# Shaping a minibinder against a HepT-like protein

The target is a HepT-like domain-containing protein from Desulfobacteraceae, and the sequence shown may be just one domain of it. The site is a largely helical face with nonpolar side chains along its middle, charged ones around them, and a loop at either end.

Target sequence: MSGKDSFLEDERKNIEKAVIMIEGLTEKTDLSKYEVIALGTLLQNIYTGIEGIIRYQLQNMGVRLQKDENWHKNLLMKSREHGIISDAQFEGLLELLLFRHMHMHGYGFMLDETRLRELAAPVPDLCKGFLKNQNK

Starting binder: MSKEEELRLLKIFKEQLEANDFKSVPEAFKWLDETMEIVKSKGSYSNEFAQELMKIFMAALRKGVLN

The predicted pose of the binder on its target:
């Protein structure tokens, strides 16, 4: 129980810090190339943090999670099925998953600033809504 | 690949995606990975090509998985 609480609190804090940094970057008129890279990294870190919390929640509900090639995709589908995330959150997380997938496989090395801003725009509200639901 | 070839491929992939009715997220990503294997076999491609493919793929994914 104490290790469980520590893990969730640490992940929540990491997501909250990433949201603050994203908000700070997206308020700027122009981003340097280093800031564009940072924005992409922050979006990937948010997805990873949310995924970790979802996995922990599903495991606590007794949902079996098999680690195969489809693990990340099945995790999101199962989380929606079990009411951990809303349809709107599911759609937003799918977009982040696709971004992460394209990046990791080298299919689209760099999204430009415009595309990263588009991806980032709904993320603060998505995260705040997700973290609020975790108190239920 | 030339810009013209990229646009031709995007038109083909858009038509395939519009005809698809993906029933799961894994099914959709399998299509994407197989498609990217084909694309990579044809040579280099621009970031604009990859970004546009992302857009049309996400639209098809939303249509299939959310409905």
């Amino acid at each position: 129980m104490s290790g469980k609480d520590s893990f969730l609190e640490d992940e929540r804090k990491n997501i909250e810090k990433a949201v603050i940094m994203i908000e700070g970057l997206t308020e700027k008129t122009d981003l340097s190339k280093y800031e564009v890279i940072a924005l992409g990294t922050l979006l990937q870190n948010i997805y990873t943090g949310i995924e970790g919390i979802i996995r922990y929640q599903l495991q606590n509900m007794g949902v079996r999670l098999q680690k195969d090639e489809n693990w990340h995709k099945n995790l999101l589908m199962k989380s929606r099925e079990h009411g951990i995330i809303s349809d709107a959150q599911f759609e937003g997380l799918l977009e982040l998953l696709l971004f992460r997938h394209m990046h990791m496989h080298g299919y689209g090395f760099m999204l430009d600033e415009t595309r990263l801003r588009e991806l980032a725009a709904p993320v603060p509200d998505l995260c705040k809504g997700f973290l609020k639901n975790q108190n239920k | 690949m030339s810009k013209e070839e990229e646009l031709r491929l995007l038109k083909i992939f858009k038509e395939q995606l519009e005809a698809n009715d993906f029933k799961s997220v894994p099914e959709a990503f399998k299509w994407l990975d197989e498609t990217m294997e084909i694309v990579k076999s044809k040579g280099s491609y621009s970031n604009e090509f990859a970004q546009e493919l992302m857009k049309i793929f996400m639209a098809a994914l939303r249509k299939g998985v959310l409905n």

The binder has 67 residues and meets the site mainly through its second and third helices. Any residue numbered above 67 belongs to the target. All structures here are modeled, so every effect on binding is a prediction, not a measurement. Each round edits the working design, meaning the best one so far, and is judged against it.

## The nonpolar middle of the site

Round 1 makes M54W, in helix 3, and the variant is predicted to bind far worse. Methionine lies against the target's L98, F99 and M102. Tryptophan keeps M102 but otherwise turns to M110, L111 and R115, and the binder moves, pulling its S24 and V25 off the target's M77. In this setting, the rigid ring seems to fit only by displacing the binder. M54 stays.

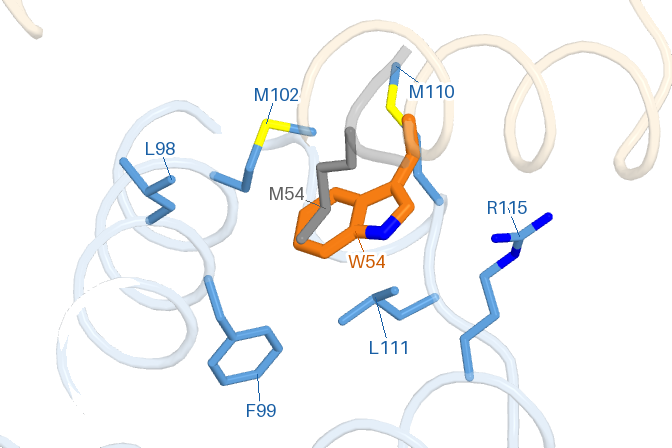
M54W beside the target's L98, F99, M102, M110, L111 and R115, with the old side chain gray, the new one orange and target residues blue. The close-ups each come from a single predicted structure, whose polar contacts are dashed; a bond that most other predictions lack is treated as absent in the text.

Round 2 brings M58L, also in helix 3, and its modeled binding is probably indistinguishable from the working design's. Leucine retains the target's E95 and L98 but gives up L94, while the binder's M54 loses M102. Either medium-sized nonpolar side chain appears to serve, and the edit is not kept.

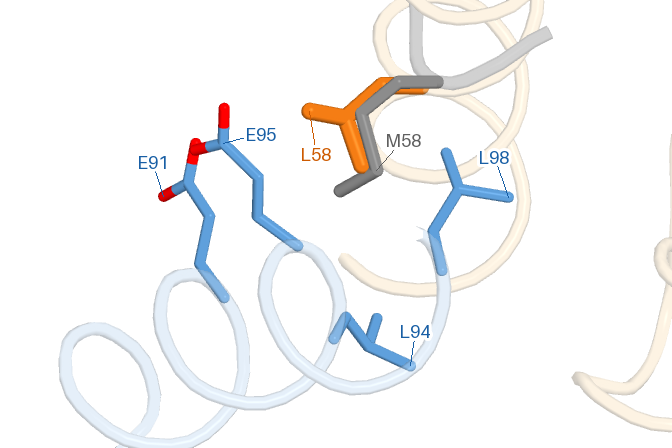
M58L with the target's E91, L94, E95 and L98.

Round 3 tests F29S, in helix 2, which is predicted to destabilize the complex severely. Phenylalanine nestles among the target's K73, L97, L98 and H101. With serine, the binder cannot be placed reliably, so there are no new contacts to read. A small polar group probably leaves that largely nonpolar patch uncovered. F29 stays.

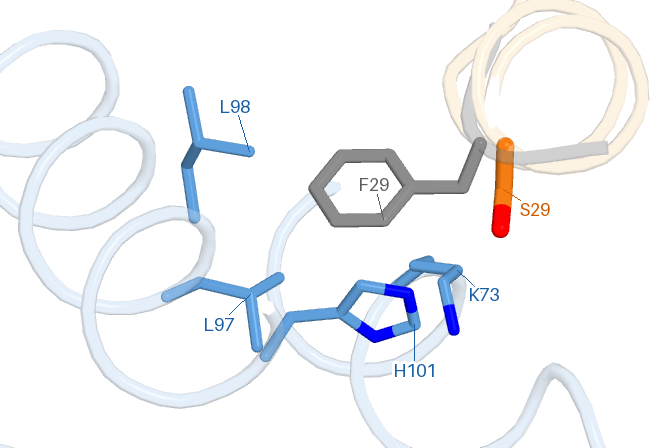
F29S laid onto the earlier design's pose, with the target's K73, L97, L98 and H101.

If we introduce L32W in round 4, we can expect much looser binding. This helix 2 leucine only grazes the target's L98, H101 and M102. Tryptophan reaches M102, Y107 and M110, but the binder is repositioned, and its V25 leaves the target's K73 and M77. The ring may be too bulky for the gap, so L32 remains.

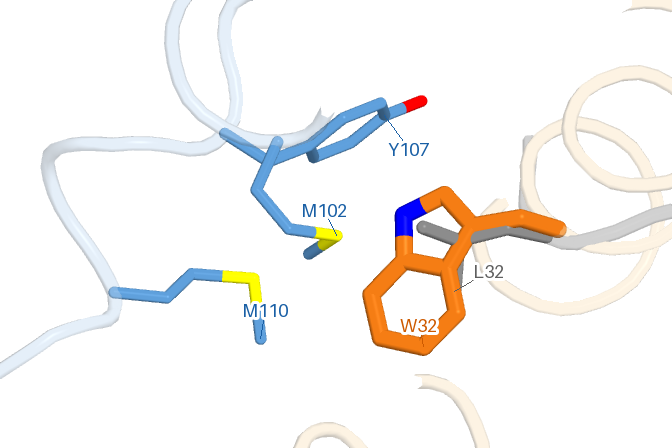
L32W near the target's M102, Y107 and M110, with the old binder laid onto the new pose.

In round 5, the F29Y variant is predicted to bind far worse. The ring leaves the target's K73, L97 and L98 to lie against H101, M102, H105 and Y107, hydrogen-bonding to the M102 backbone as the binder slides. Tyrosine adds only a hydroxyl, but that group needs room and a polar partner, which the original niche may not offer. We keep phenylalanine.

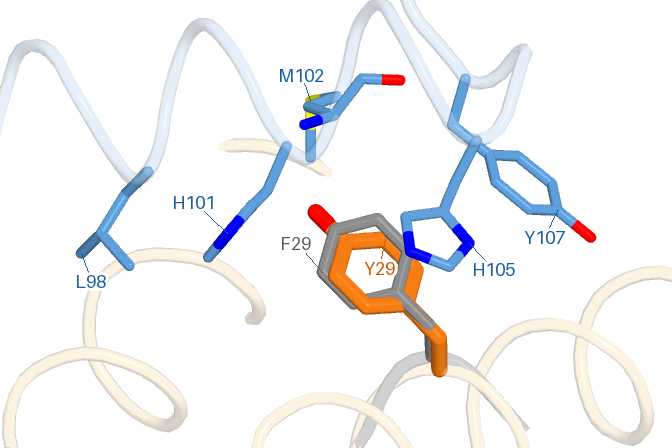
F29Y with the target's L98, H101, M102, H105 and Y107, the old binder laid onto the new pose.

## The ends of helix 2 and the flanking loops

Round 6 makes P26A, probably looser than the working design in the prediction. Proline, near the start of helix 2, rests on the target's N70 and K73, whereas alanine merely brushes E69. The binder moves, and its V25 loses the target's M77 and L94. Proline's ring may both supply contact and stiffen this turn, and it stays.

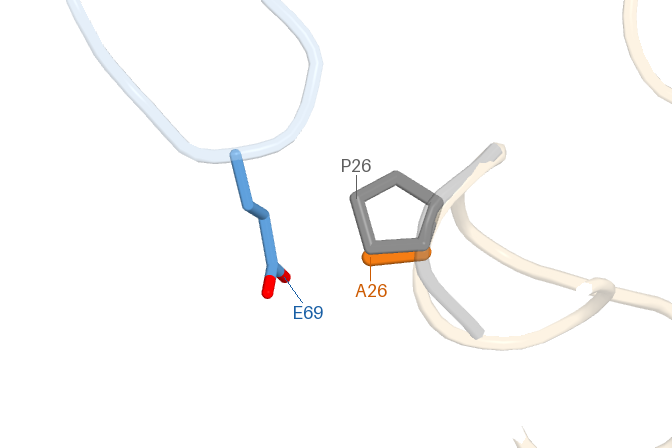
P26A near the target's E69, with the old binder laid onto the new pose.

The computed outcome of F29M, in round 7, is a less stable complex, though the loss is milder than with serine or tyrosine. Methionine touches the same target residues as phenylalanine: K73, L97, L98 and H101. Contacts alone therefore do not explain the drop, but a flexible chain may fill the space less snugly than a flat ring. F29 is retained.

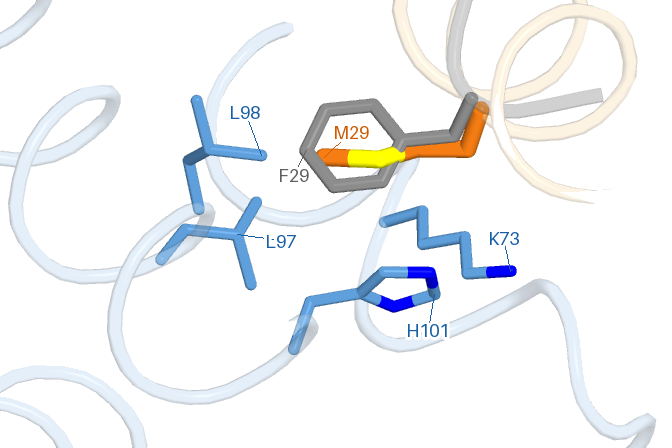
F29M among the target's K73, L97, L98 and H101.

With Y45V in round 8, we can expect tighter binding. This tyrosine, in the loop between helices 2 and 3, leans on the target's Y107 and hydrogen-bonds to the backbone of G106 and Y107. Valine gives that up and meets F109. The binder's V39 also gains F109, and its M36 gains M102 and M110. A smaller residue seems to let nonpolar surfaces close together, outweighing the lost hydrogen bonds. Y45V enters the working design.

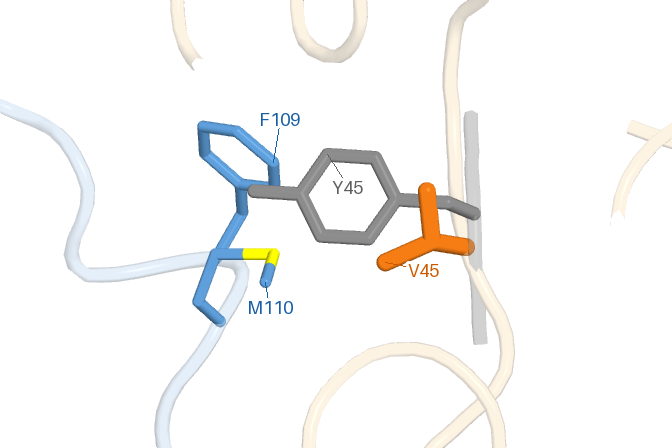
Y45V beside the target's F109 and M110, with the old binder laid onto the new pose.

Round 9 gives the K23A variant, which is predicted to bind far worse. Lysine, in the loop before helix 2, only skims the target's M77. Alanine has no consistent partner, and the binder docks in a different arrangement. So faint a contact does not explain so large a loss. K23 stays.

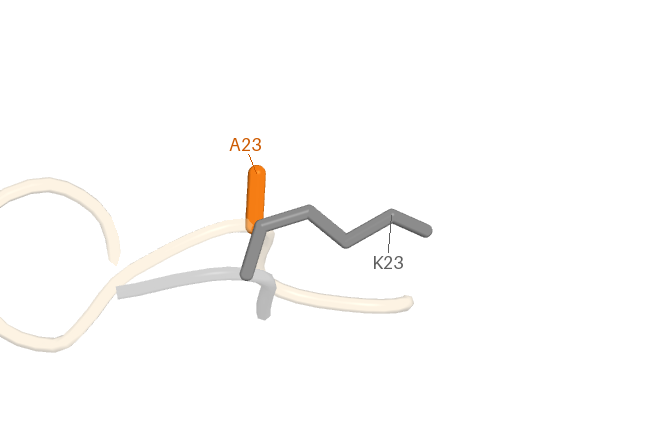
K23A, with the old binder laid onto the new pose and no target residue close enough to draw.

Round 10 tries K40R, late in helix 2, and predicted binding is probably no different from the working design's. Lysine lies along the target's F109. Arginine keeps that contact, adds Y107 and hydrogen-bonds to the G106 backbone. However, the binder's M36 loses M102 and its V45 loses F109, so gains and losses may cancel. The edit is set aside.

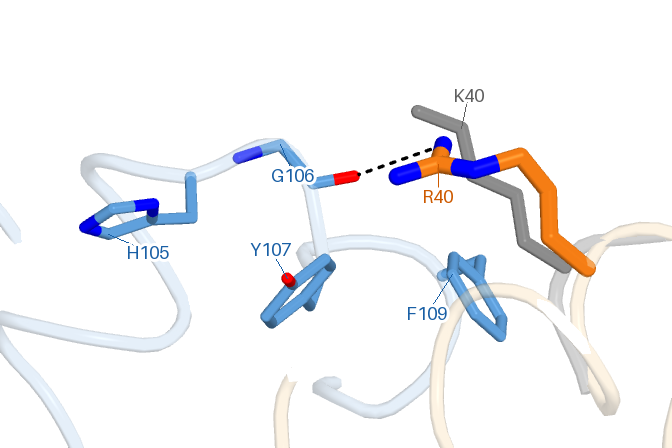
K40R with the target's H105, G106, Y107 and F109.

## Helix 3 and the surface around the target's R115

Round 11 returns to M54W, and its computed effect is to stabilize the complex. Methionine now touches the target's L98, M102 and M110. Tryptophan spreads across E95, L98, F99, L111, R115 and L119, and its ring NH can supply the new hydrogen bond to E95. The binder holds its position, although its D33 loses a hydrogen bond to Y107 and its M58 loses L94.

The only sequence difference from round 1 is Y45V, which apparently seats the binder so that the large ring fits. An edit's value can depend on the rest of the design. M54W is carried forward.

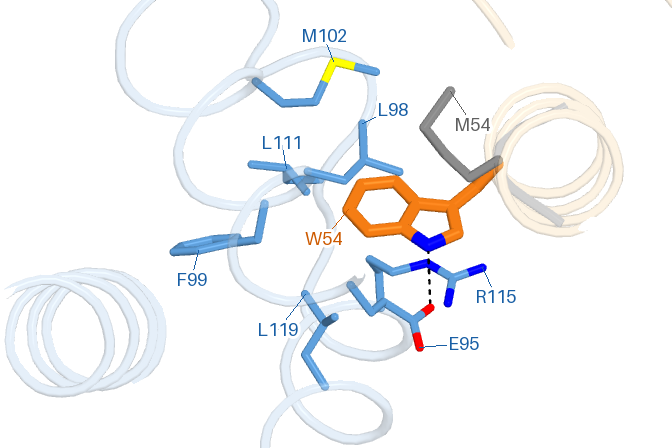
M54W with the target's E95, L98, F99, M102, L111, R115 and L119.

If we introduce L32I and Q51N together in round 12, the prediction is tighter binding. In helix 2, leucine's contact with the target's M102 becomes isoleucine's light touch on L98 and M102. In helix 3, glutamine hovers near the target's D112, T114 and R115, while the shorter asparagine hydrogen-bonds to R115, a natural donor for its amide oxygen. The binder's D33 regains its bond to Y107, though V25 leaves K73 and M77. Neither edit is tested alone, so neither can take the credit. Both join the working design.

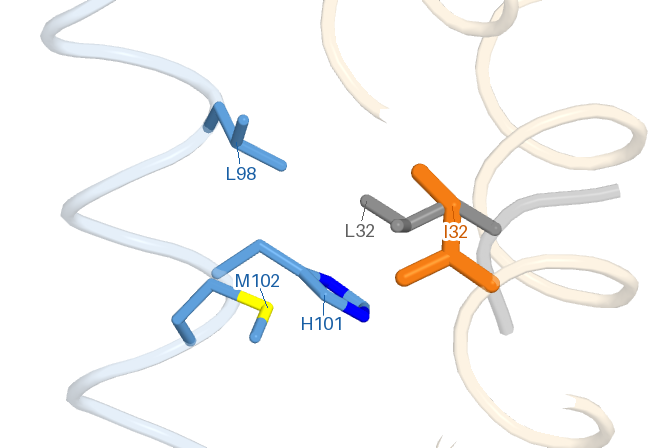
L32I beside the target's L98, H101 and M102.

## Helix 2 along the target's H101, Y107 and F109

For round 13, the V39A variant is predicted to bind about the same. Valine sits against the target's F109, which alanine only just reaches. Meanwhile the target's M110 exchanges the binder's A50 for W54. The contact at 39 seems to contribute little, and the working design keeps valine.

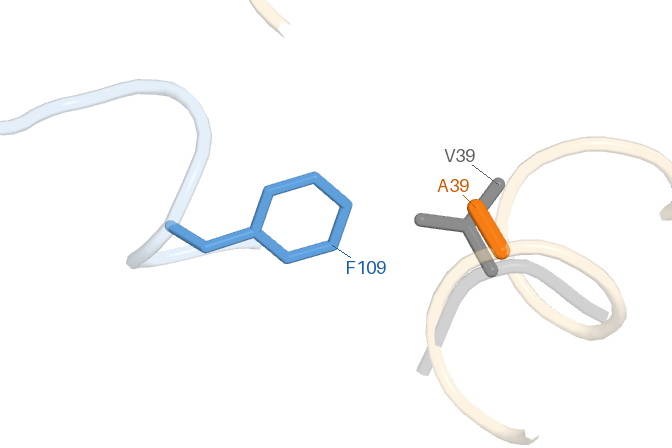
V39A next to the target's F109.

Round 14 makes K40L, whose modeled binding is probably level with the working design's. Both side chains lie against the target's Y107 and F109. Taken with the arginine result, this suggests that a stretch of hydrocarbon is enough here and the positive charge is optional. K40 stays.

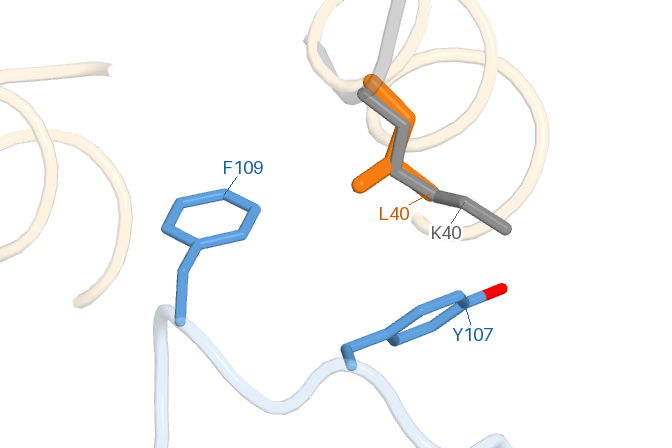
K40L against the target's Y107 and F109.

The predicted outcome of F29V, in round 15, is a greatly destabilized complex. Phenylalanine covers the target's L97, L98 and H101, whereas valine touches only H105. The binder is displaced, breaking its D33 hydrogen bond to H101 and drawing its M36 away from M102 and F109. Being nonpolar seems insufficient without the right size and shape, and valine also suits helices poorly. F29 remains.

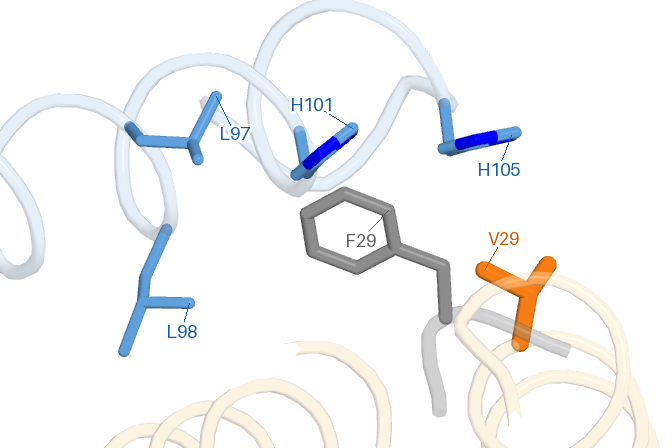
F29V with the target's L97, L98, H101 and H105.

With D33N and N67D together in round 16, we should expect looser binding. Aspartate 33 hydrogen-bonds to the target's H101 and Y107, but asparagine keeps only the bond to Y107. At the binder's C-terminus, residue 67 bonds through its backbone to the target's K73 either way. The binder also moves, taking its F29 off L97 and L98. Losing the H101 bond is a plausible cause, but the two edits cannot be separated. Neither is kept.

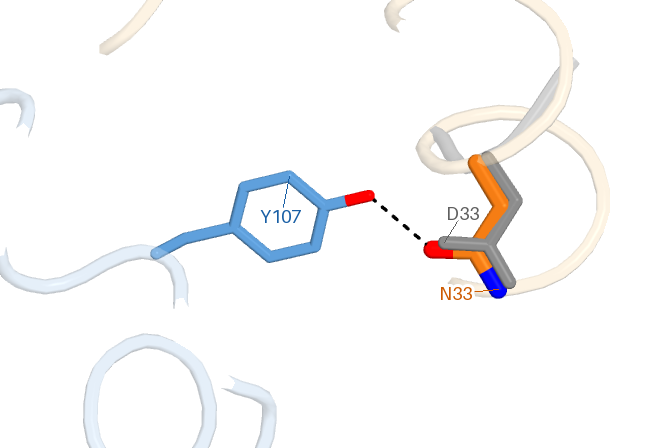
D33N beside the target's Y107, with the old binder laid onto the new pose.

In round 17, the M36F variant is predicted to bind about as well as the working design. Both side chains contact the target's M102, Y107, F109 and M110, although with phenylalanine the binder's K40 loses Y107 and F109. This patch seems to accept either large nonpolar residue. M36 stays.

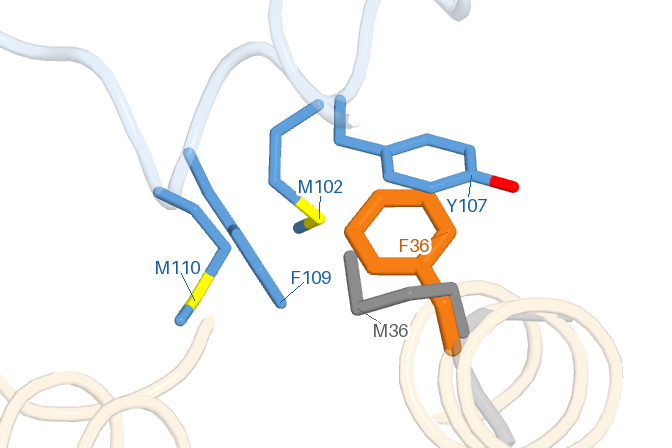
M36F among the target's M102, Y107, F109 and M110.

Round 18 makes E37R, which in the prediction is probably indistinguishable from the working design. Glutamate is only marginally in reach of the target's Y107, and arginine finds no lasting partner. Reversing the charge likely matters little because this position is peripheral. The edit is not kept.

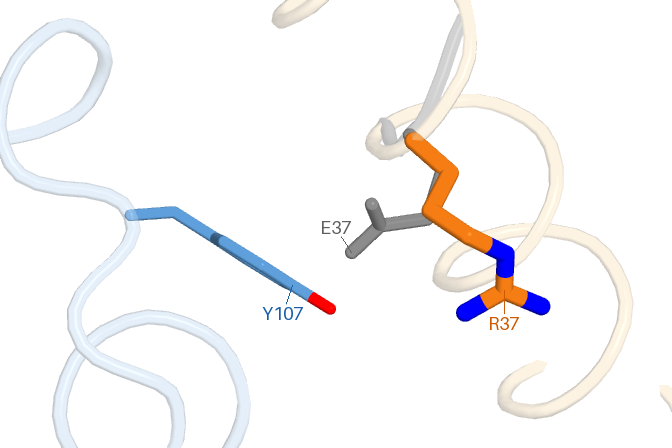
E37R near the target's Y107.

## The whole interface

The best design overall comes from round 12 and carries L32I, Y45V, Q51N and M54W. It is predicted to bind far better than the starting binder, with a confidently modeled interface.

Final binder: MSKEEELRLLKIFKEQLEANDFKSVPEAFKWIDETMEIVKSKGSVSNEFANELWKIFMAALRKGVLN

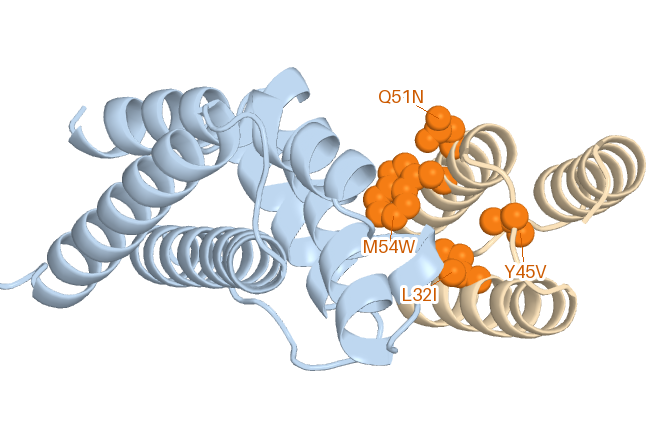
The final complex, with the target pale blue, the binder pale orange and the side chains that differ from the start as orange spheres.

The predictions favor a binder that covers the target's nonpolar middle with well-fitted side chains. Binder position 29 wants phenylalanine against the target's L97, L98 and H101, since smaller, more flexible and hydroxyl-bearing replacements all fare worse. Position 36 takes a large nonpolar residue. Position 54 favors tryptophan, reaching from the target's E95 to L119, when the small V45 replaces tyrosine. The binder's F57, M58, L61 and V65 continue the nonpolar cover, though only 58 is varied and it also accepts leucine.

Around this core, the models place the binder's D33 against the target's H101 and Y107, N51 against R115, and R62 in a salt bridge with E91, though none is tested alone. I32 with N51 is favored as a pair, while positions 37, 39 and 40 tolerate the changes tried. The predictions argue against tryptophan at 32, trimming K23 or P26 to alanine, and combining D33N with N67D. Above all, they disfavor added bulk that gains local contacts while pushing the rest of the binder out of place.